# Fitting a two-helix minibinder to a Mesorhizobium PCRF domain-containing protein

The starting design is a 72-residue minibinder that lays two helices against a largely helical face of its target, a PCRF domain-containing protein from Mesorhizobium.

Target sequence, possibly a single domain: MPIDTSDLDQLQGAYKAAVEEWIAAIKLEEELTSVNHSIAEIDKWEAAHFKEDEVRGKVLELKKEYEDALRKEQFGF

Starting design: SNKKIKKRIIKLLKKKIRRISALLFYFENNEQQDGGGGDNKEWEKELVQYLEKYAETIKKLLKELIKEEEDQ

Predicted structure:
Amino acid sequence: MPIDTSDLDQLQGAYKAAVEEWIAAIKLEEELTSVNHSIAEIDKWEAAHFKEDEVRGKVLELKKEYEDALRKEQFGF
Amino acid sequence: SNKKIKKRIIKLLKKKIRRISALLFYFENNEQQDGGGGDNKEWEKELVQYLEKYAETIKKLLKELIKEEEDQ
Repeated sequence: MPIDTSDLDQLQGAYKAAVEEWIAAIKLEEELTSVNHSIAEIDKWEAAHFKEDEVRGKVLELKKEYEDALRKEQFGF
Repeated sequence: SNKKIKKRIIKLLKKKIRRISALLFYFENNEQQDGGGGDNKEWEKELVQYLEKYAETIKKLLKELIKEEEDQ
């Protein structure tokens, strides 16, 4: 049985959603970086930094999963 | 205390710029190797744009913080 294209669509959708989440995290982190860094602002920036770190890992994992599935569908390995 | 906080921020920002540079290199190489799909290009280009913007903001802040430290 060939790979169901619905599974590829689901992986691509999950990857796209994770990229959108990552962009939002980058936007917040950038905004916090461009303001005065008081002690309170530093705590907010560090929280945004760790959130970006977490979402980045999710994005890179989903990108690999999607590309592996796509390669298998197109080339069989 | 403020000197310690500023030095910590400088160290963290330097680490962040190195990571962003590696990410930009990674996405540029994958884009060139992607021969078939192309569908992901639009959102990956948007991601790269925000990474580049953040890198420029970090560079500006680092220059300001380092200059302030030298002027003291």

Binder helix 1 runs from the target's I39 past W45 to K63, while helix 2 crosses the target's V19, W22, I23 and I26 toward T33. All structures and binding effects here are computed predictions, not experimental findings.

Each mutant is made from the incumbent, the best design so far, and compared with it. Mutated positions belong to the binder, and the residues they touch belong to the target.

## The middle of helix 2

Problem 1. What follows from Y to Q at position 26, Y to D at 50, L to V at 51 and Y to N at 54? Y26 touches L60 and K63, Y50 touches I23 and K27, and L51 meets I26. Y54 lies over I26 and E30 and hydrogen-bonds to E29, T33 and W45.

Solution. Predicted affinity decreases sharply. The binder shifts, Q26 only grazes L60, and N54 makes none of tyrosine's hydrogen bonds. The smaller side chains probably leave the interface underfilled.

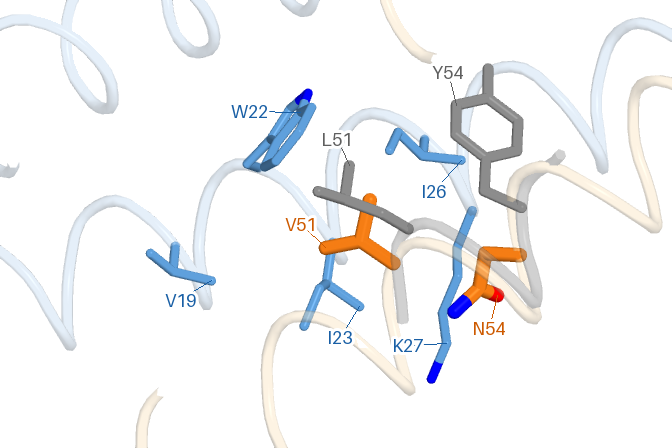
Y to N at 54 and L to V at 51 near target W22, I23 and I26, with the old binder overlaid on the new pose (old side chains gray, new orange, target residues blue). Throughout, dashed lines are the polar contacts of just the one model drawn; some don't hold up in repeat predictions, and the text doesn't count them.

Problem 2. What about K to I at position 16, N to R at 30, L to I at 51 and Y to Q at 54? Binder K16 salt-bridges to E29 and E52, N30 touches K63, and L51 and Y54 share I26.

Solution. The mutant is predicted to bind far more weakly. R30 pairs with E67 and I51 adds W22, but I16 cannot form salt bridges and Q54 hydrogen-bonds only to E29. Those polar losses likely outweigh the gains.

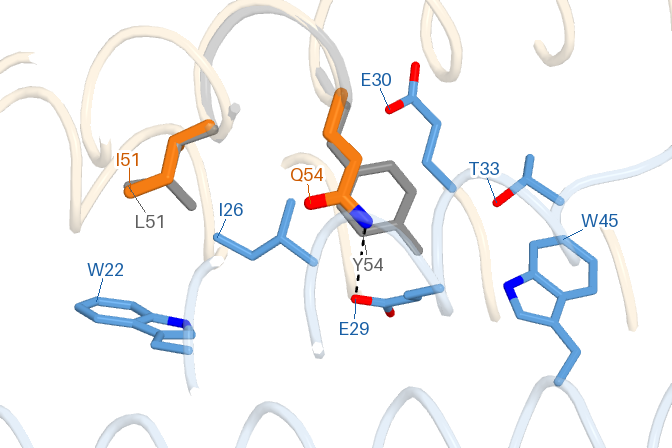
Y to Q at 54 and L to I at 51 beside target W22, I26, E29 and T33.

Problem 3. How do F to M at position 27, E to L at 44, Y to N at 54 and L to T at 61 fare? F27 touches W22 and K63, E44 bonds to Y15 and K63, Y54 bonds to E29, T33 and W45, and L61 touches T33.

Solution. They are predicted to weaken binding greatly, and no reliable complex emerges. Losing Y54 is a recurring suspect, though contacts cannot be assessed.

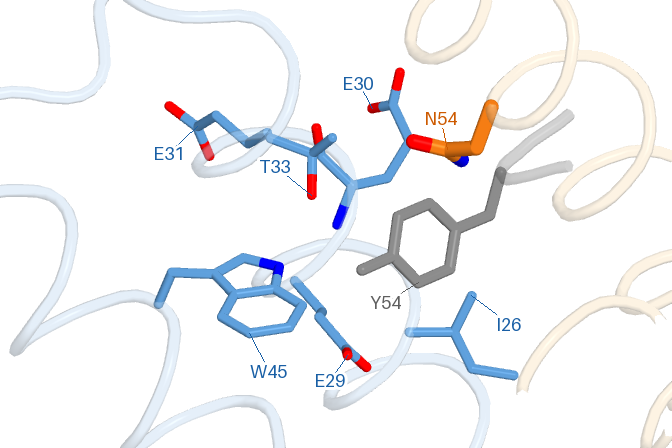
Y to N at 54, overlaid on the earlier pose, near target E29, T33 and W45.

## Around the target's V19, W22 and R56

Problem 4. What happens with L to F at position 13, L to S at 23, N to Y at 30 and L to I at 47? L13 touches W45, L23 touches W22 and R56, N30 meets K63, and L47 covers W22 and I23.

Solution. The mutant is predicted to bind more tightly and becomes the incumbent, carrying all four mutations forward. F13 reaches T33, S23 hydrogen-bonds to R56, and I47 adds V19, while Y30 finds no lasting partner here. Broader hydrophobic coverage may help, but no mutation can be singled out.

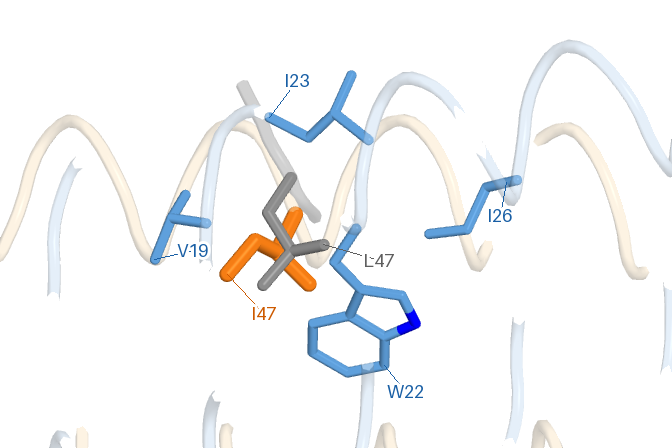
L to I at 47 against target V19, W22, I23 and I26.

Problem 5. What of R to P at position 19, E to V at 46, K to H at 53 and L to S at 65? R19 salt-bridges to D53 and K53 to E30, while binder E46 touches I23 and L65 touches V35.

Solution. Predicted affinity decreases. Both salt bridges go, although H53 hydrogen-bonds to E30. V46 hardly reaches I23, and S65 leaves V35. Proline, lacking a backbone hydrogen-bond donor, may also disturb helix 1.

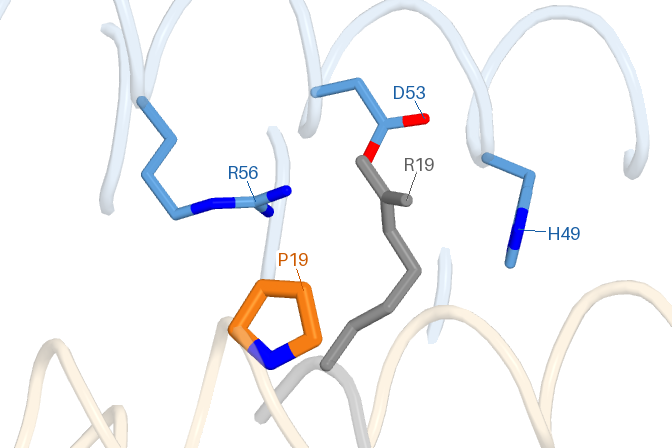
R to P at 19 facing target H49, D53 and R56.

Problem 6. What comes of W to F at position 43, I to L at 47, Y to K at 50 and T to R at 57? W43 touches Q12, Y15 and K16, I47 covers V19, W22 and I23, Y50 meets I23 and K27, and T57 hydrogen-bonds to E30.

Solution. This set is predicted to strengthen binding, and all four mutations enter the new incumbent. F43 trades Q12 for V19, while L47 and K50 keep their predecessors' packing partners. R57 salt-bridges to E30 and hydrogen-bonds to the backbone of E30 and T33. Ring fit and charge pairing could both contribute.

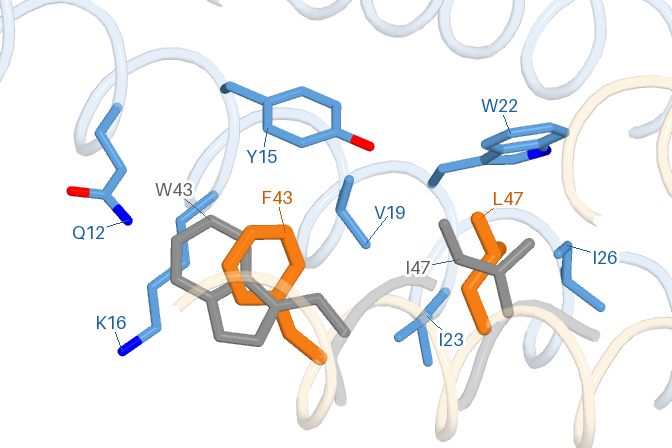
W to F at 43 and I to L at 47 beside target Y15, V19, W22 and I23.

Problem 7. How do S to L at position 23, Q to E at 32, F to W at 43 and Y to P at 54 compare? S23 now rests on W22, Q32 has no regular partner, F43 covers Y15, K16 and V19, and Y54 spans I26 to T33.

Solution. Predicted affinity decreases steeply, with no dependable placement of the binder. The starting design accommodates both L23 and W43, so suspicion falls on P54, which removes the ring and may kink helix 2.

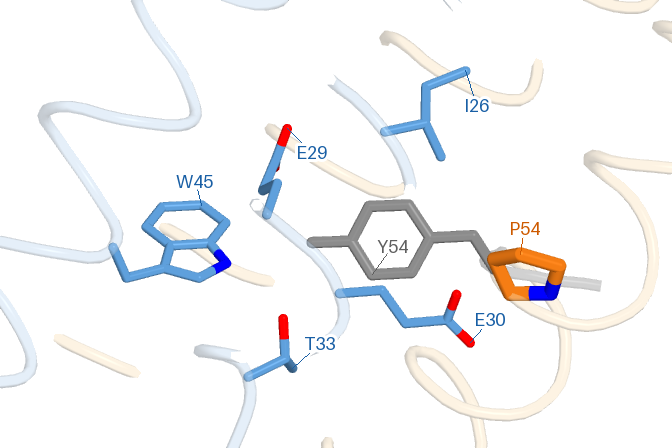
Y to P at 54, overlaid on the earlier pose, near target I26, E29, T33 and W45.

## The target's K63 side and hydrophobic patch

Problem 8. What is the effect of F to M at position 27, E to H at 31, N to K at 40 and R to M at 57? F27 touches W22, L60 and K63, E31 has no regular partner, N40 hydrogen-bonds to Q12, and R57 pairs with E30.

Solution. Predicted affinity is essentially unchanged, and the incumbent stays. M27 retains W22 and K63, H31 skims K63 and E67, and K40 disengages. M57 rests on E30 and T33, while binder K50 takes over the salt bridge to E30, perhaps compensating.

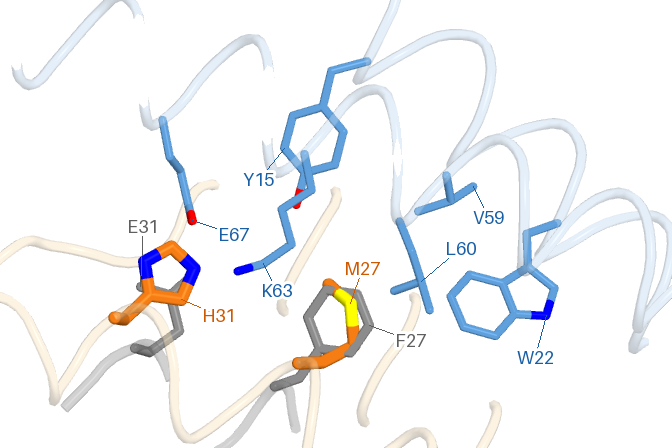
F to M at 27 and E to H at 31 near target W22, L60, K63 and E67.

Problem 9. What about I to V at position 9, F to D at 27, D to L at 39 and L to M at 47? I9 touches H37 and I42, F27 and L47 share W22, and D39 brushes Q12.

Solution. The mutant is predicted to bind much more weakly. L39 gains Y66 and L70, but V9 loses H37, M47 loses I23, and D27 only grazes K63. A short, charged aspartate probably cannot cover W22 as phenylalanine or methionine does.

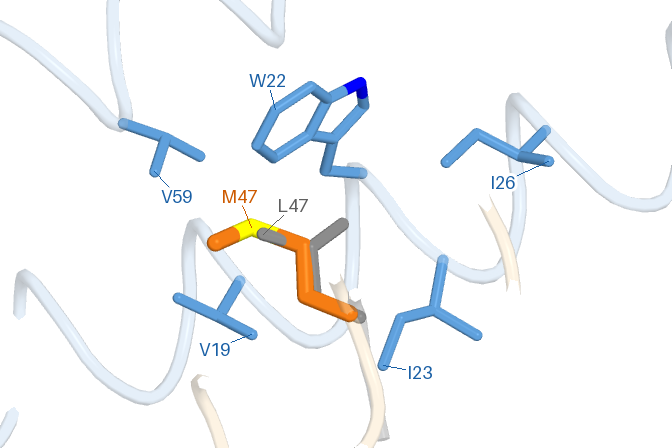
L to M at 47 among target V19, W22, I23 and I26.

Problem 10. What follows from K to Q at position 7, L to F at 12, Y to D at 30 and F to W at 43? K7 has no regular partner, L12 touches W45, Y30 now meets K63 and hydrogen-bonds to E67, and F43 covers Y15, K16 and V19.

Solution. Predicted affinity decreases greatly. W43 keeps the same partners and F12 adds H49, but binder K16 slips off W45. D30 pairs with K63 yet sits near the like-charged E67. The contacts do not readily explain so large a loss.

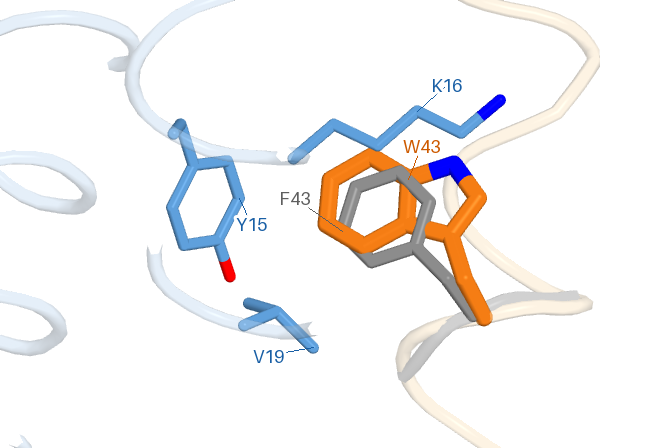
F to W at 43 against target Y15, K16 and V19.

Problem 11. How do I to E at position 9, R to Y at 19, L to Y at 47 and R to F at 57 fare? I9 touches H37 and I42, R19 pairs with D53, L47 covers V19, W22 and I23, and R57 pairs with E30.

Solution. They are predicted to weaken binding severely, leaving no trustworthy pose. Tyrosine may be too bulky for leucine's site, and glutamate is likely a poor partner for I42.

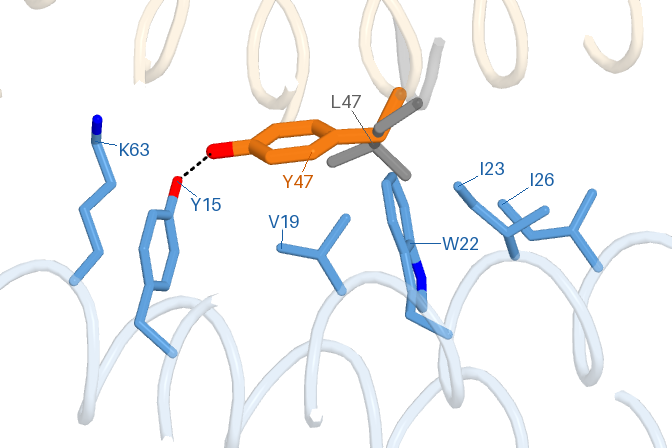
L to Y at 47 near target V19, W22, I23 and I26.

## The target's E29, T33 and W45 region

Problem 12. What happens with F to N at position 13, K to L at 16, E to D at 31 and L to I at 47? F13 touches T33, binder K16 bonds to E29, E52 and H49, E31 has no regular partner, and L47 covers V19, W22 and I23.

Solution. The mutant is predicted to bind far more weakly. N13 still meets T33, and I47 loses W22. L16 lies against E29 and E52 without balancing their charge. Since an earlier incumbent carries I47, losing the lysine seems the likelier cause, echoing mutant 2.

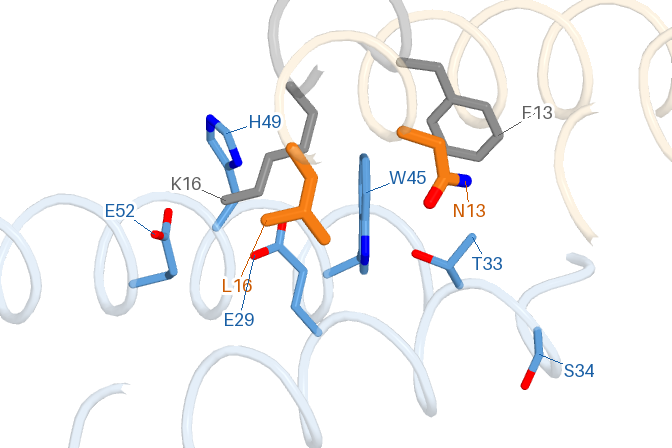
K to L at 16 and F to N at 13 near target E29, T33, H49 and E52.

Problem 13. What of L to W at position 12, Y to I at 26, N to I at 40 and Y to H at 54? L12 touches W45, Y26 covers L60 and K63, N40 bonds to Q12, and Y54 bonds to E29, T33 and W45.

Solution. Predicted affinity decreases. W12 and I40 both spread over more of the target, but binder I26 loses K63. H54 keeps much of tyrosine's packing without its hydrogen bonds, suggesting that a ring alone is insufficient.

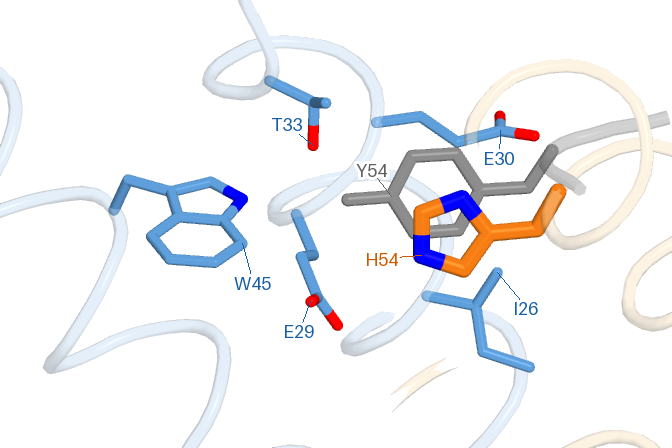
Y to H at 54 beside target I26, E29, T33 and W45.

Problem 14. What comes of R to Y at position 8, R to T at 19, R to K at 57 and L to A at 61? R8 salt-bridges to D43 and E46, R19 to D53 and R57 to E30, while L61 touches T33 and V35.

Solution. The mutant is predicted to bind about as tightly, so the incumbent remains. Y8 hydrogen-bonds to E46, T19 meets R56, K57 holds the E30 backbone, and A61 scarcely reaches the target. Binder K16 and K53 pick up salt bridges to D53 and E30, possibly covering for the arginines.

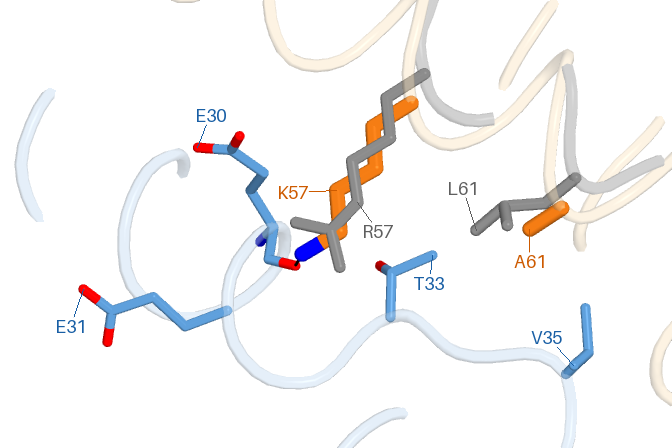
R to K at 57 and L to A at 61 near target E30, T33 and V35.

## Both helices at the target's W22

Problem 15. How do R to F at position 19, F to L at 27, D to N at 39 and L to Y at 47 compare? R19 pairs with D53, F27 and L47 share W22, and D39 brushes Q12.

Solution. Predicted affinity decreases drastically, and the binder's placement is uncertain. As in mutant 11, rings occupy both 19 and 47, so crowding at either site is plausible.

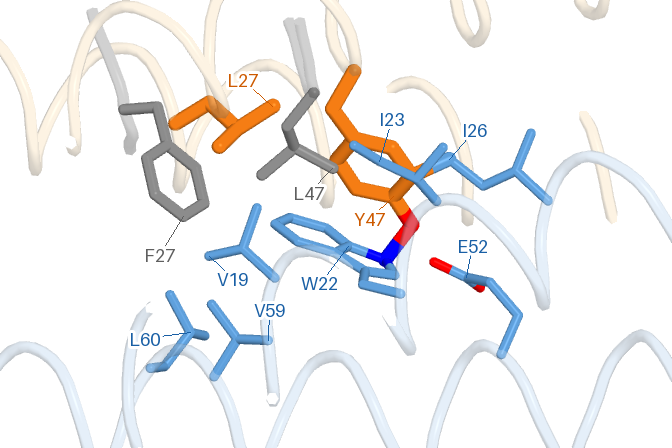
L to Y at 47 and F to L at 27 around target W22, I23 and L60.

Problem 16. What is the effect of F to W at position 27, E to W at 44, L to Y at 51 and Y to N at 54? F27 and L51 share W22, E44 bonds to Y15 and K63, and Y54 bonds to E29, T33 and W45.

Solution. This set is predicted to weaken binding greatly and yields no credible complex. Larger rings may overfill the space around W22, while N54 is probably too short to replace tyrosine.

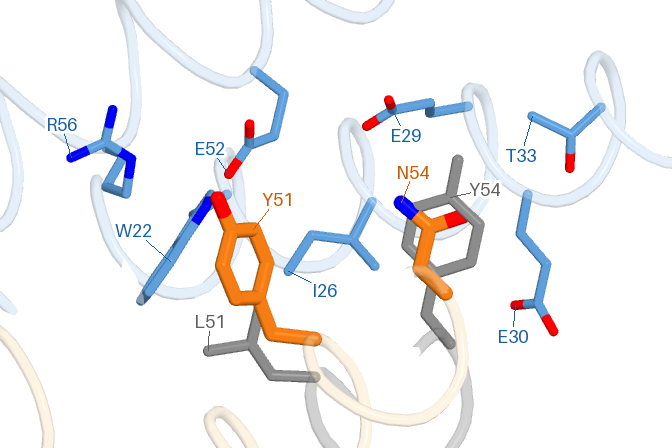
Y to N at 54 and L to Y at 51 near target W22, I26, E29 and T33.

## What this target wants

The best design overall is mutant 6, with a confidently modelled interface and tighter predicted binding than the start. It carries F13, S23, Y30, F43, K50 and R57, with position 47 back to leucine.

Final design: SNKKIKKRIIKLFKKKIRRISASLFYFENYEQQDGGGGDNKEFEKELVQKLEKYAERIKKLLKELIKEEEDQ

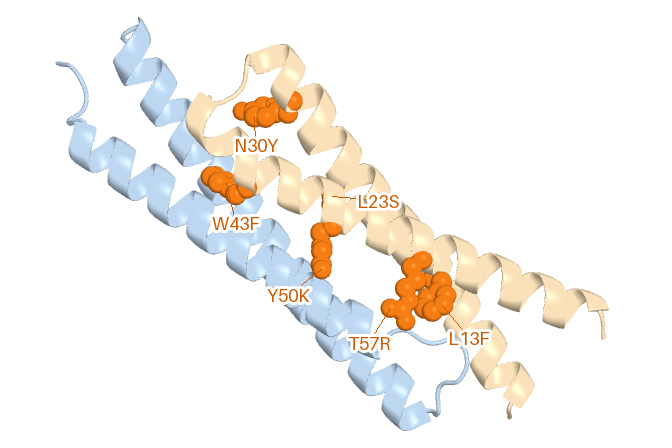
The final complex, with the target pale blue, the binder pale orange and side chains that differ from the start as orange spheres.

Because mutations come in groups, each preference is an inference. The predictions most consistently favor binder Y54, whose ring covers the target's I26 and whose hydrogen bonds reach E29, T33 and W45. Every mutant replacing it ranks lower. They also favor lysine at binder position 16, between the target's E29 and E52.

On the target's V19, W22, I23 and I26, the predictions favor moderate hydrophobic side chains: phenylalanine at 43, leucine or isoleucine at 47, leucine at 51, and phenylalanine or methionine at 27. Binder L12 suits the target's W45, and Y26 suits L60 and K63. The arginines at 8, 19 and 57 appear replaceable, particularly where a nearby lysine can take over a salt bridge.

The predictions disfavor designs with proline in either helix, aspartate at 27, an aliphatic residue at 16, or added rings at 12, 19, 47 or 51.